Q: A lysine in a loop of the target, a head decoration protein, meets two helices of an 87-residue minibinder. What surrounds it?

Target: MSYAYEQAPARAGELGKGNLASAKTTAEKVTGKVKAGEFVALNPAGGVKALSAKTDVLAGVVLASRIRDEWPEGELVDVMHIGTGDAIWVNIAPEKTVSRGSKVFVLTTGGEGKTGAIQGETDANAIETGYTVIDVKGQLAMITKL

Starting binder: MLELLMKARAFRALVRQGKVSPKEKEALLAAFARQYVVDIQEWLRLWRELLAARRSGDGRRAAELEREIEEFDRQDDEFRAIYREVQ

In silico complex, binder last:
């Protein structure tokens, strides 16, 4: 039948549930190259930065825009601050799997593709979050704060 | 969520027929957004109950909640697609 309301597969940094017209987002200058669906940290000097240490304070997830999925050093990115009931598609770390109900841990090292991505288990270099996986499609997970 | 989706389907039909003014569209989309917030509260409740059922080992209850969440998710997917199409 019609596919007008059957949408494309999940996309990193795309909103899943919660706010229809807006999410709790801010435009932040980024230190480091980042991609949609990655977690970023607060930068003590202002804005946000690519994750680098377990002691970083998570700021949120980089949103996808209509036309781009990555931003170089110094650009403005939209960062979603995940509140209760807000959901967003994020990257699952390579070779890791999660399932509906998994806890979310964010990798702070490993380079492009791993840093800022999630896994379902603790790690010496991962930040434990209060988020829950509510859906999985390929190497993407939709996460929320319950 | 089903009630909201049914209303959205009806509204989309009117929009496709050219029977909705810009002012009417804005008002109805705002009403949909308000009801959606309410429906999301039910989704949160279902998930919290699911995790609790899993922690207590209540497999039958967990399976029931999983089915309810899956149905909500299907309705939500379609509703959000309609919302995006008509705005």
């Amino acid at each position: 039948m019609s596919y007008a309301y059957e949408q494309a597969p999940a996309r990193a940094g795309e909103l899943g549930k919660g706010n229809l017209a807006s999410a709790k987002t801010t435009a932040e200058k980024v230190t480091g190259k980042v991609k949609a669906g990655e977690f970023v940290a607060l930068n003590p000097a202002g804005g946000v930065k690519a994750l680098s240490a377990k002691t970083d304070v998570l700021a949120g997830v980089v949103l996808a825009s209509r036309i781009r999925d990555e931003w170089p050093e110094g650009e403005l990115v939209d960062v979603m601050h995940i509140g209760t009931g807000d959901a967003i598609w994020v990257n699952i770390a390579p070779e890791k799997t999660v399932s509906r109900g998994s806890k979310v841990f964010v990798l702070t090292t490993g380079g492009e593709g791993k840093t800022g991505a999630i896994q379902g288990e603790t790690d010496a270099n991962a930040i434990e979050t209060g988020y829950t996986v509510i859906d999985v499609k390929g190497q993407l997970a939709m996460i929320t704060k319950l | 969520m089903l009630e909201l989706l049914m209303k959205a389907r009806a509204f989309r039909a009117l929009v496709r027929q050219g029977k909705v003014s810009p002012k009417e569209k804005e008002a109805l989309l705002a009403a949909f957004a308000r009801q959606y917030v309410v429906d999301i509260q039910e989704w949160l409740r279902l998930w919290r109950e699911l995790l609790a059922a899993r922690r207590s080992g209540d497999g039958r209850r967990a399976a029931e909640l999983e089915r309810e969440i899956e149905e909500f998710d299907r309705q939500d997917d379609e509703f959000r697609a309609i919302y995006r199409e008509v705005q």

A: That is the target's Lys17, near Gly18 and Leu20. The site also includes Thr84, Gly85, Arg100 and Leu146 in loops, and Ile134 and Thr144 in strands. The binder covers it with helix 2, which carries positions 36 to 54 of the interface, and helix 3, which carries 73 to 83. Every structure and effect on binding here is a computational judgment from a predicted interface, not a measurement.

Q: What does Tyr36Leu/Ile40Gln/Ile69Asp/Arg80Thr do to the binder? Tyr36 rests on the target's Gly18 and Leu20, Ile40 on Lys17 and Gly18, and Ile69 grazes Arg100. Arg80 touches Leu20 and hydrogen-bonds to Gly16's backbone.

A: The calculation strongly disfavors it, and no reliable pose emerges. Three swaps disturb contacts with the Lys17 loop, which may be too much at once.

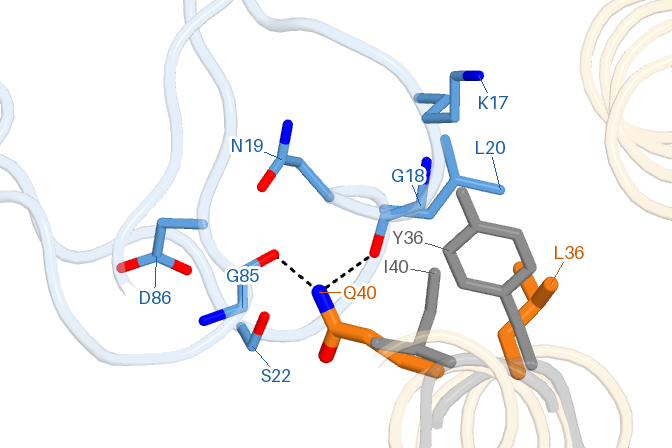
Ile40Gln and Tyr36Leu near the target's Lys17, Gly18 and Leu20, with old side chains gray, new ones orange and target residues blue. Here and below, any dashes link polar atoms that lie close in one sampled model; the text follows the consensus of the predictions, so the two can differ.

Q: And Trp47Phe/Asp77Glu/Glu78Val/Phe79Tyr? Trp47 lies against the target's Arg100, Ile134 and Leu146. Asp77 brushes Tyr5, Glu78 leans on it, and Phe79 meets Leu20.

A: It ranks worse. Phe47 keeps the same partners and Glu77 skims Gln7, but Val78 and Tyr79 make no lasting contact. The binder's Asp76 also loses its salt bridge to Lys17, and Arg48 and Leu51 leave Leu146, suggesting a broader loosening.

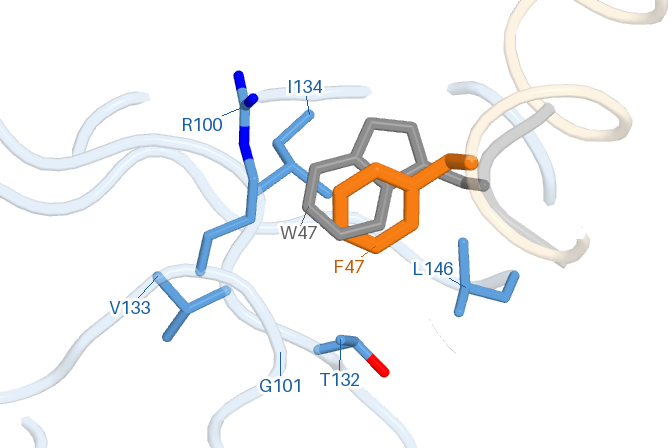
Trp47Phe beside the target's Arg100, Ile134 and Leu146.

Q: What about Ile40Asn/Phe79Met, changing side chains that cover the target's Lys17, Gly18 and Leu20?

A: The modelled interface deteriorates. Asn40 only grazes Gly18 and Gly85, and Met79 has no stable partner, so nonpolar contact seems to go unreplaced here.

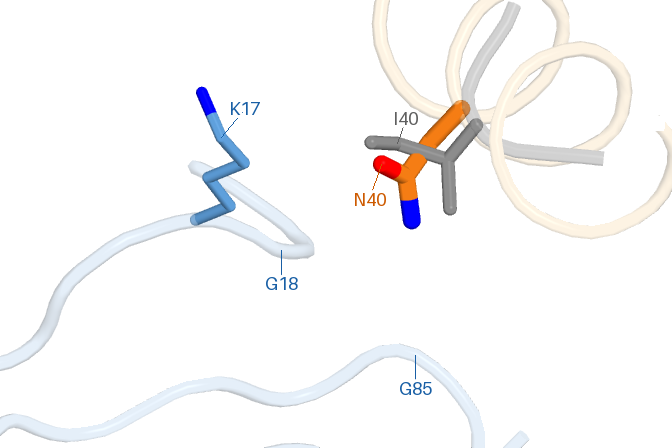
Ile40Asn with the target's Lys17, Gly18 and Gly85.

Q: How does Tyr36Arg/Glu85Asp fare? Tyr36 covers the target's Gly18 and Leu20, while the binder's Glu85 makes no lasting contact.

A: It is expected to reduce affinity sharply, and the binder's placement becomes uncertain. Position 36 is the likelier cause, since arginine replaces a ring and brings positive charge near Lys17.

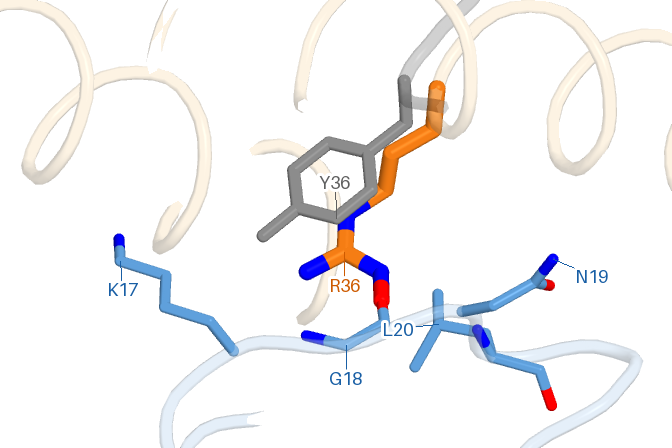
Tyr36Arg by the target's Lys17, Gly18 and Leu20.

Q: What of Arg16Asn/Tyr36Trp/Trp43Leu/Asp77Ile? The binder's Arg16 is free of the target. Tyr36 touches Gly18 and Leu20, Trp43 spans Lys17, Ile134 and Thr144, and Asp77 brushes Tyr5.

A: It ranks far worse, with no dependable pose. Leucine may be too small to replace Trp43, or tryptophan too bulky at 36.

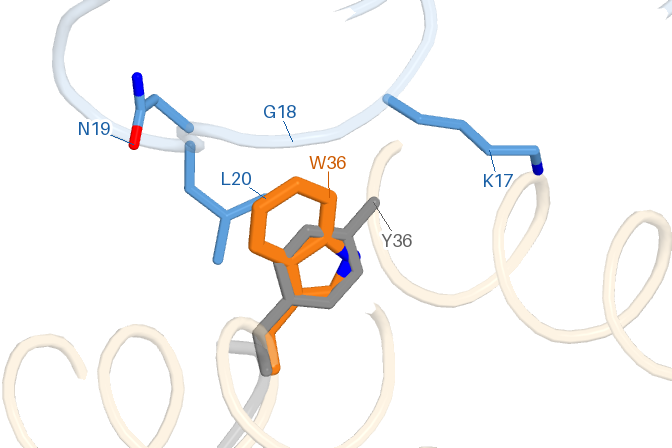
Tyr36Trp, laid onto the earlier pose, near the target's Lys17, Gly18 and Leu20.

Q: Suppose Ile40Asn/Phe79Met returns within Ile40Asn/Leu44Val/Asp76Glu/Phe79Met? Leu44 touches the target's Thr84, Gly85 and Leu146, and Asp76 pairs with Lys17.

A: The modelled interface improves, making this the running best. Asn40 hydrogen-bonds to Gly85's backbone, Val44 keeps Thr84 and Leu146, Glu76 both packs and pairs with Lys17, and Met79 reaches Leu20, though Arg80 releases Gly16. Since the swaps at 40 and 79 lost ground alone, Val44, Glu76 or both make the difference. The smaller valine may let Asn40 approach the backbone.

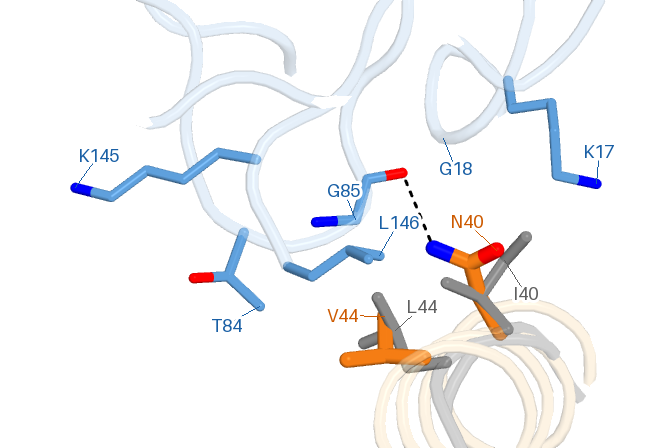
Leu44Val and Ile40Asn against the target's Thr84, Gly85 and Leu146.

Q: From there, what does Val44Phe/Arg54Glu do? Val44 sits on the target's Thr84 and Leu146, and Arg54 hydrogen-bonds to Arg100's backbone.

A: It is predicted to destabilize the complex severely, leaving no trustworthy pose. Phenylalanine may crowd the site, and glutamate cannot donate a hydrogen bond to a backbone carbonyl.

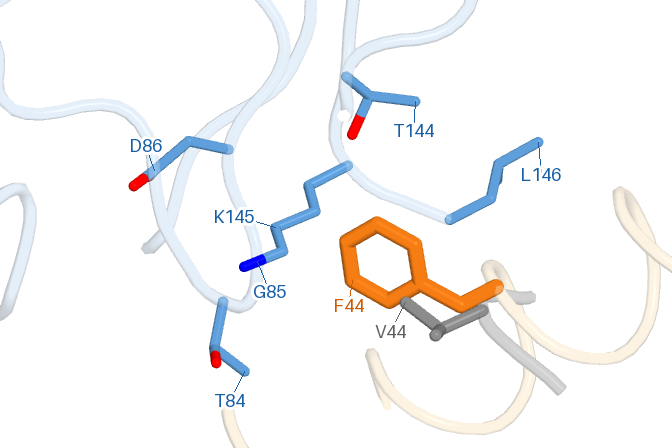
Val44Phe near the target's Thr84, Gly85 and Leu146.

Q: And Trp43Tyr/Arg48Leu? Trp43 bridges the target's Lys17, Ile134 and Thr144, and Arg48 lies along Leu146.

A: The calculation heavily disfavors it and cannot place the binder with confidence. Tyrosine's single ring may cover too little, though losing Arg48 could also matter.

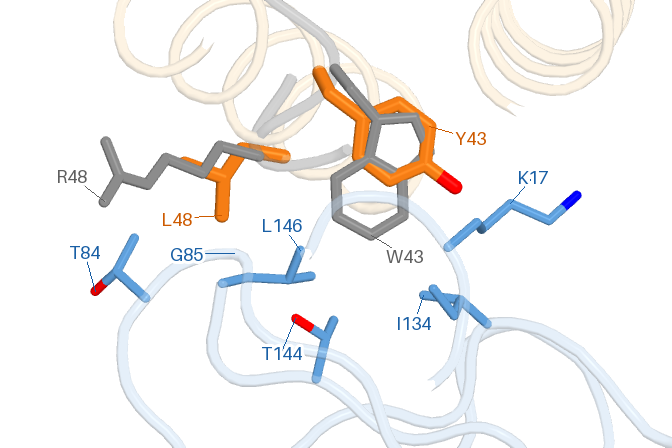
Trp43Tyr and Arg48Leu with the target's Lys17, Ile134, Thr144 and Leu146.

Q: What happens with Ala33Asn/Trp43Phe/Arg48Tyr/Leu51Lys? Besides the contacts of Trp43 and Arg48, Ala33 grazes the target's Leu20, and Leu51 skims Gly101, Thr132 and Leu146.

A: It ranks much worse, again without a settled pose. Leucine, tyrosine and phenylalanine at 43 all accompany that result, suggesting a need for the broad indole, although none is tested alone.

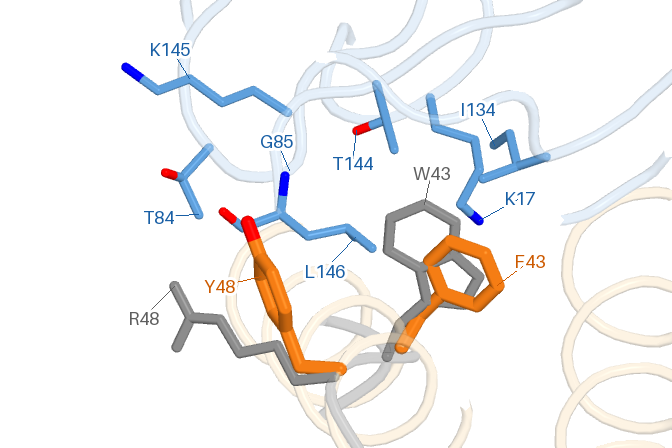
Trp43Phe and Arg48Tyr, overlaid on the earlier pose, by the target's Lys17, Ile134 and Leu146.

Q: How about Glu78Leu/Met79Phe? Glu78 now just brushes the target's Tyr5, and Met79 rests on Leu20.

A: It is expected to enhance affinity and becomes the running best. Leu78 packs against Tyr5 and the restored Phe79 against Leu20, while Tyr36 leaves Gly18. Both swaps plausibly improve nonpolar packing, but their shares cannot be separated.

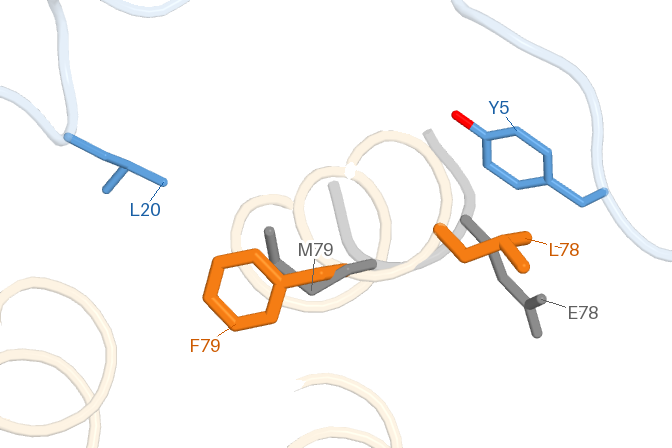
Met79Phe and Glu78Leu with the target's Leu20 and Tyr5.

Q: What of Glu76Val/Asp77Gly/Phe79Val/Arg80Met? Glu76 pairs with the target's Lys17, Asp77 now hydrogen-bonds to Gln7, and Phe79 covers Leu20. Arg80 packs on Lys17 and Leu20, and hydrogen-bonds to Asn19 and the Gly16 and Lys17 backbone.

A: The calculation disfavors it. Val76 and Val79 scarcely reach their partners, Gly77 has none, and Met80 only packs against Gly18 and Leu20. A new bond from Tyr36 to Lys17's backbone apparently cannot offset the lost polar network.

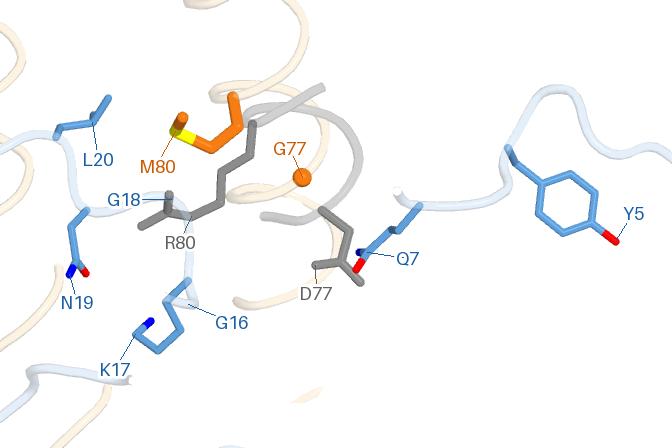
Arg80Met and Asp77Gly near the target's Gln7, Gly16, Lys17 and Leu20.

Q: And Phe72Leu/Arg84Tyr? The binder's Phe72 grazes the target's Lys17, and its Arg84 has no regular partner.

A: It ranks worse. Leu72 loses touch, Tyr84 brushes Leu20, and Glu76 adds packing on Lys17. These small changes do not explain the result.

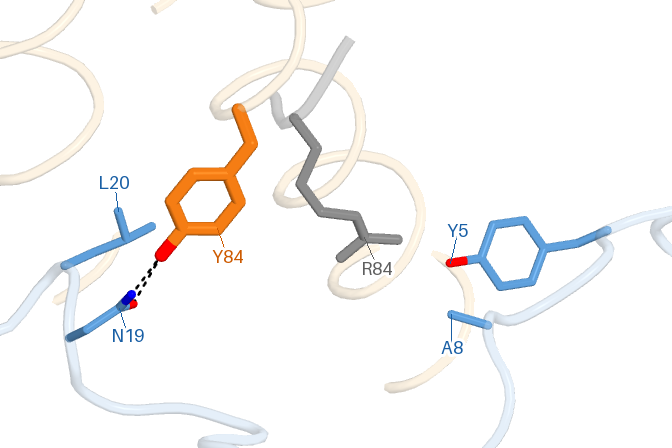
Arg84Tyr beside the target's Asn19 and Leu20.

Q: What does Val44Ala/Glu76His do? Val44 meets the target's Thr84 and Leu146, and Glu76 forms the Lys17 salt bridge.

A: The modelled interface deteriorates greatly. Ala44 hardly reaches Leu146, and His76 touches Lys17 without pairing charges. Asn40 also loses Gly85 and Arg48 loses Leu146, so packing and electrostatics both seem to suffer.

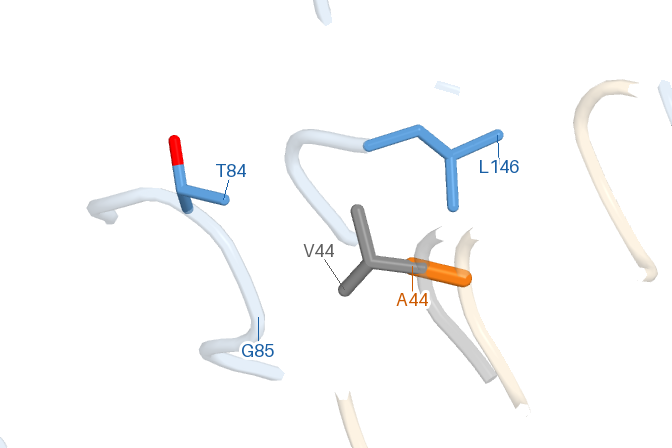
Val44Ala with the target's Thr84, Gly85 and Leu146.

Q: How does Tyr36Phe/Arg48Lys/Leu51Ile/Asp77Asn fare? Tyr36 now hydrogen-bonds to the target's Lys17 while covering Leu20. Arg48 lies on Leu146, Leu51 grazes it, and Asp77 bonds to Gln7.

A: A large loss of affinity is predicted. Lys48 and Ile51 keep similar contacts, and Phe36 still meets Leu20, but it lacks the hydroxyl for Lys17. Asn77 abandons Gln7 and merely brushes Tyr5. Those lost hydrogen bonds may be responsible, despite a new one from Arg80 to Gly18's backbone.

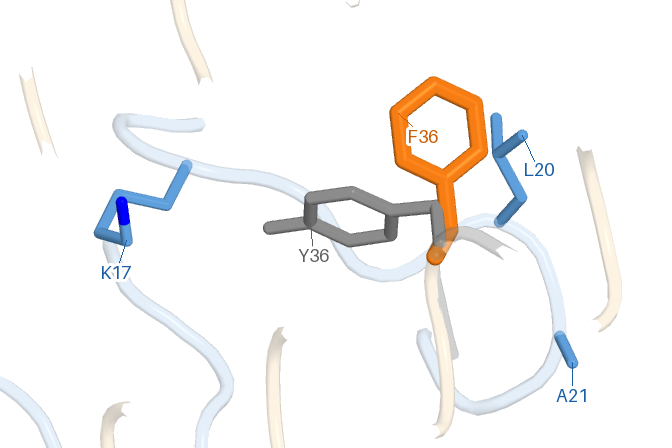
Tyr36Phe near the target's Lys17 and Leu20.

Q: What about Gln35Glu/Asp73Glu? Gln35 has no lasting target contact, and Asp73, originally paired with the target's Lys17 and Arg100, now only skims Arg100.

A: It is predicted to stabilize the complex and becomes the running best. Glu73 forms a salt bridge with Arg100, Asn40 gains packing on Lys17, and Glu35 stays unengaged. Glutamate's extra reach at 73 is the likely reason, though it is not isolated.

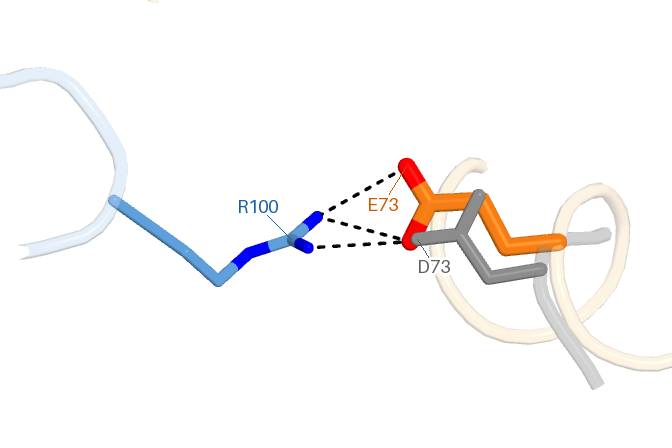
Asp73Glu with the target's Arg100.

Q: And Val44Ser/Trp47Phe? Val44 touches the target's Thr84 and Leu146, and Trp47 lies against Arg100, Ile134 and Leu146.

A: The calculation strongly disfavors it. Phe47 keeps those partners and adds Gly101, but Ser44 makes no stable contact. Tyr36 loses its Lys17 bond, Asn40 its Lys17 packing, and Trp43 shifts from Thr144 to Leu146. Like alanine, serine may leave position 44 underfilled, and the smaller ring at 47 could contribute.

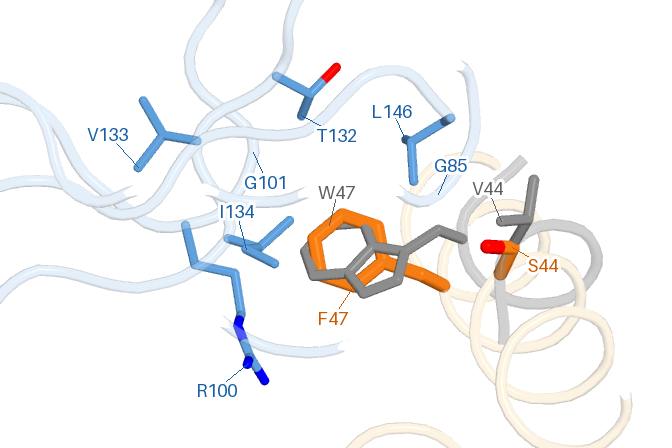
Trp47Phe and Val44Ser by the target's Gly85, Arg100, Ile134 and Leu146.

Q: Which design is best overall?

A: The one carrying Gln35Glu/Ile40Asn/Leu44Val/Asp73Glu/Asp76Glu/Glu78Leu. It ranks far better than the start, with a confidently predicted interface.

Final binder: MLELLMKARAFRALVRQGKVSPKEKEALLAAFAREYVVDNQEWVRLWRELLAARRSGDGRRAAELEREIEEFERQEDLFRAIYREVQ

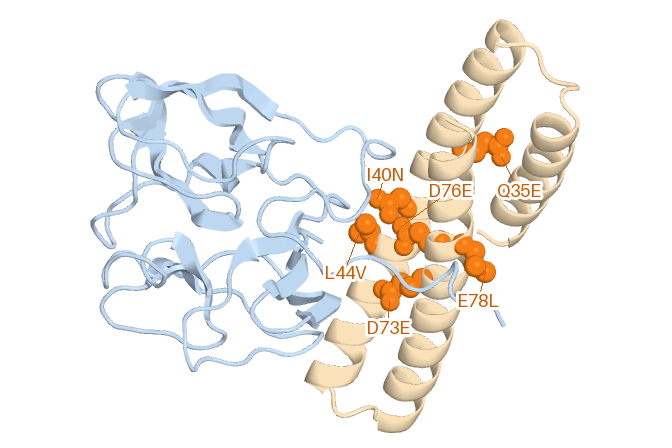
The final complex, with the target pale blue, the binder pale orange and side chains that differ from the start as orange spheres.

Q: What does this target want from a binder?

A: The predictions favor tryptophans at 43 and 47 over the target's Ile134 and its neighbors, and a medium aliphatic side chain at 44, with Arg48 and Leu51 alongside on Leu146. Tyr36, Phe79 and Tyr83 cover the target's Leu20. Glutamates at 73 and 76 complement its Arg100 and Lys17, while Arg54, Arg80 and, in the right company, Asn40 bond to its backbone. Leu78 belongs to a favored pair of swaps, though its Tyr5 contact does not persist.

Because swaps come in groups, the cautions are inferences. The predictions argue against replacing Tyr36, shrinking either tryptophan, making position 44 tiny or aromatic, and removing the negative charge at 76.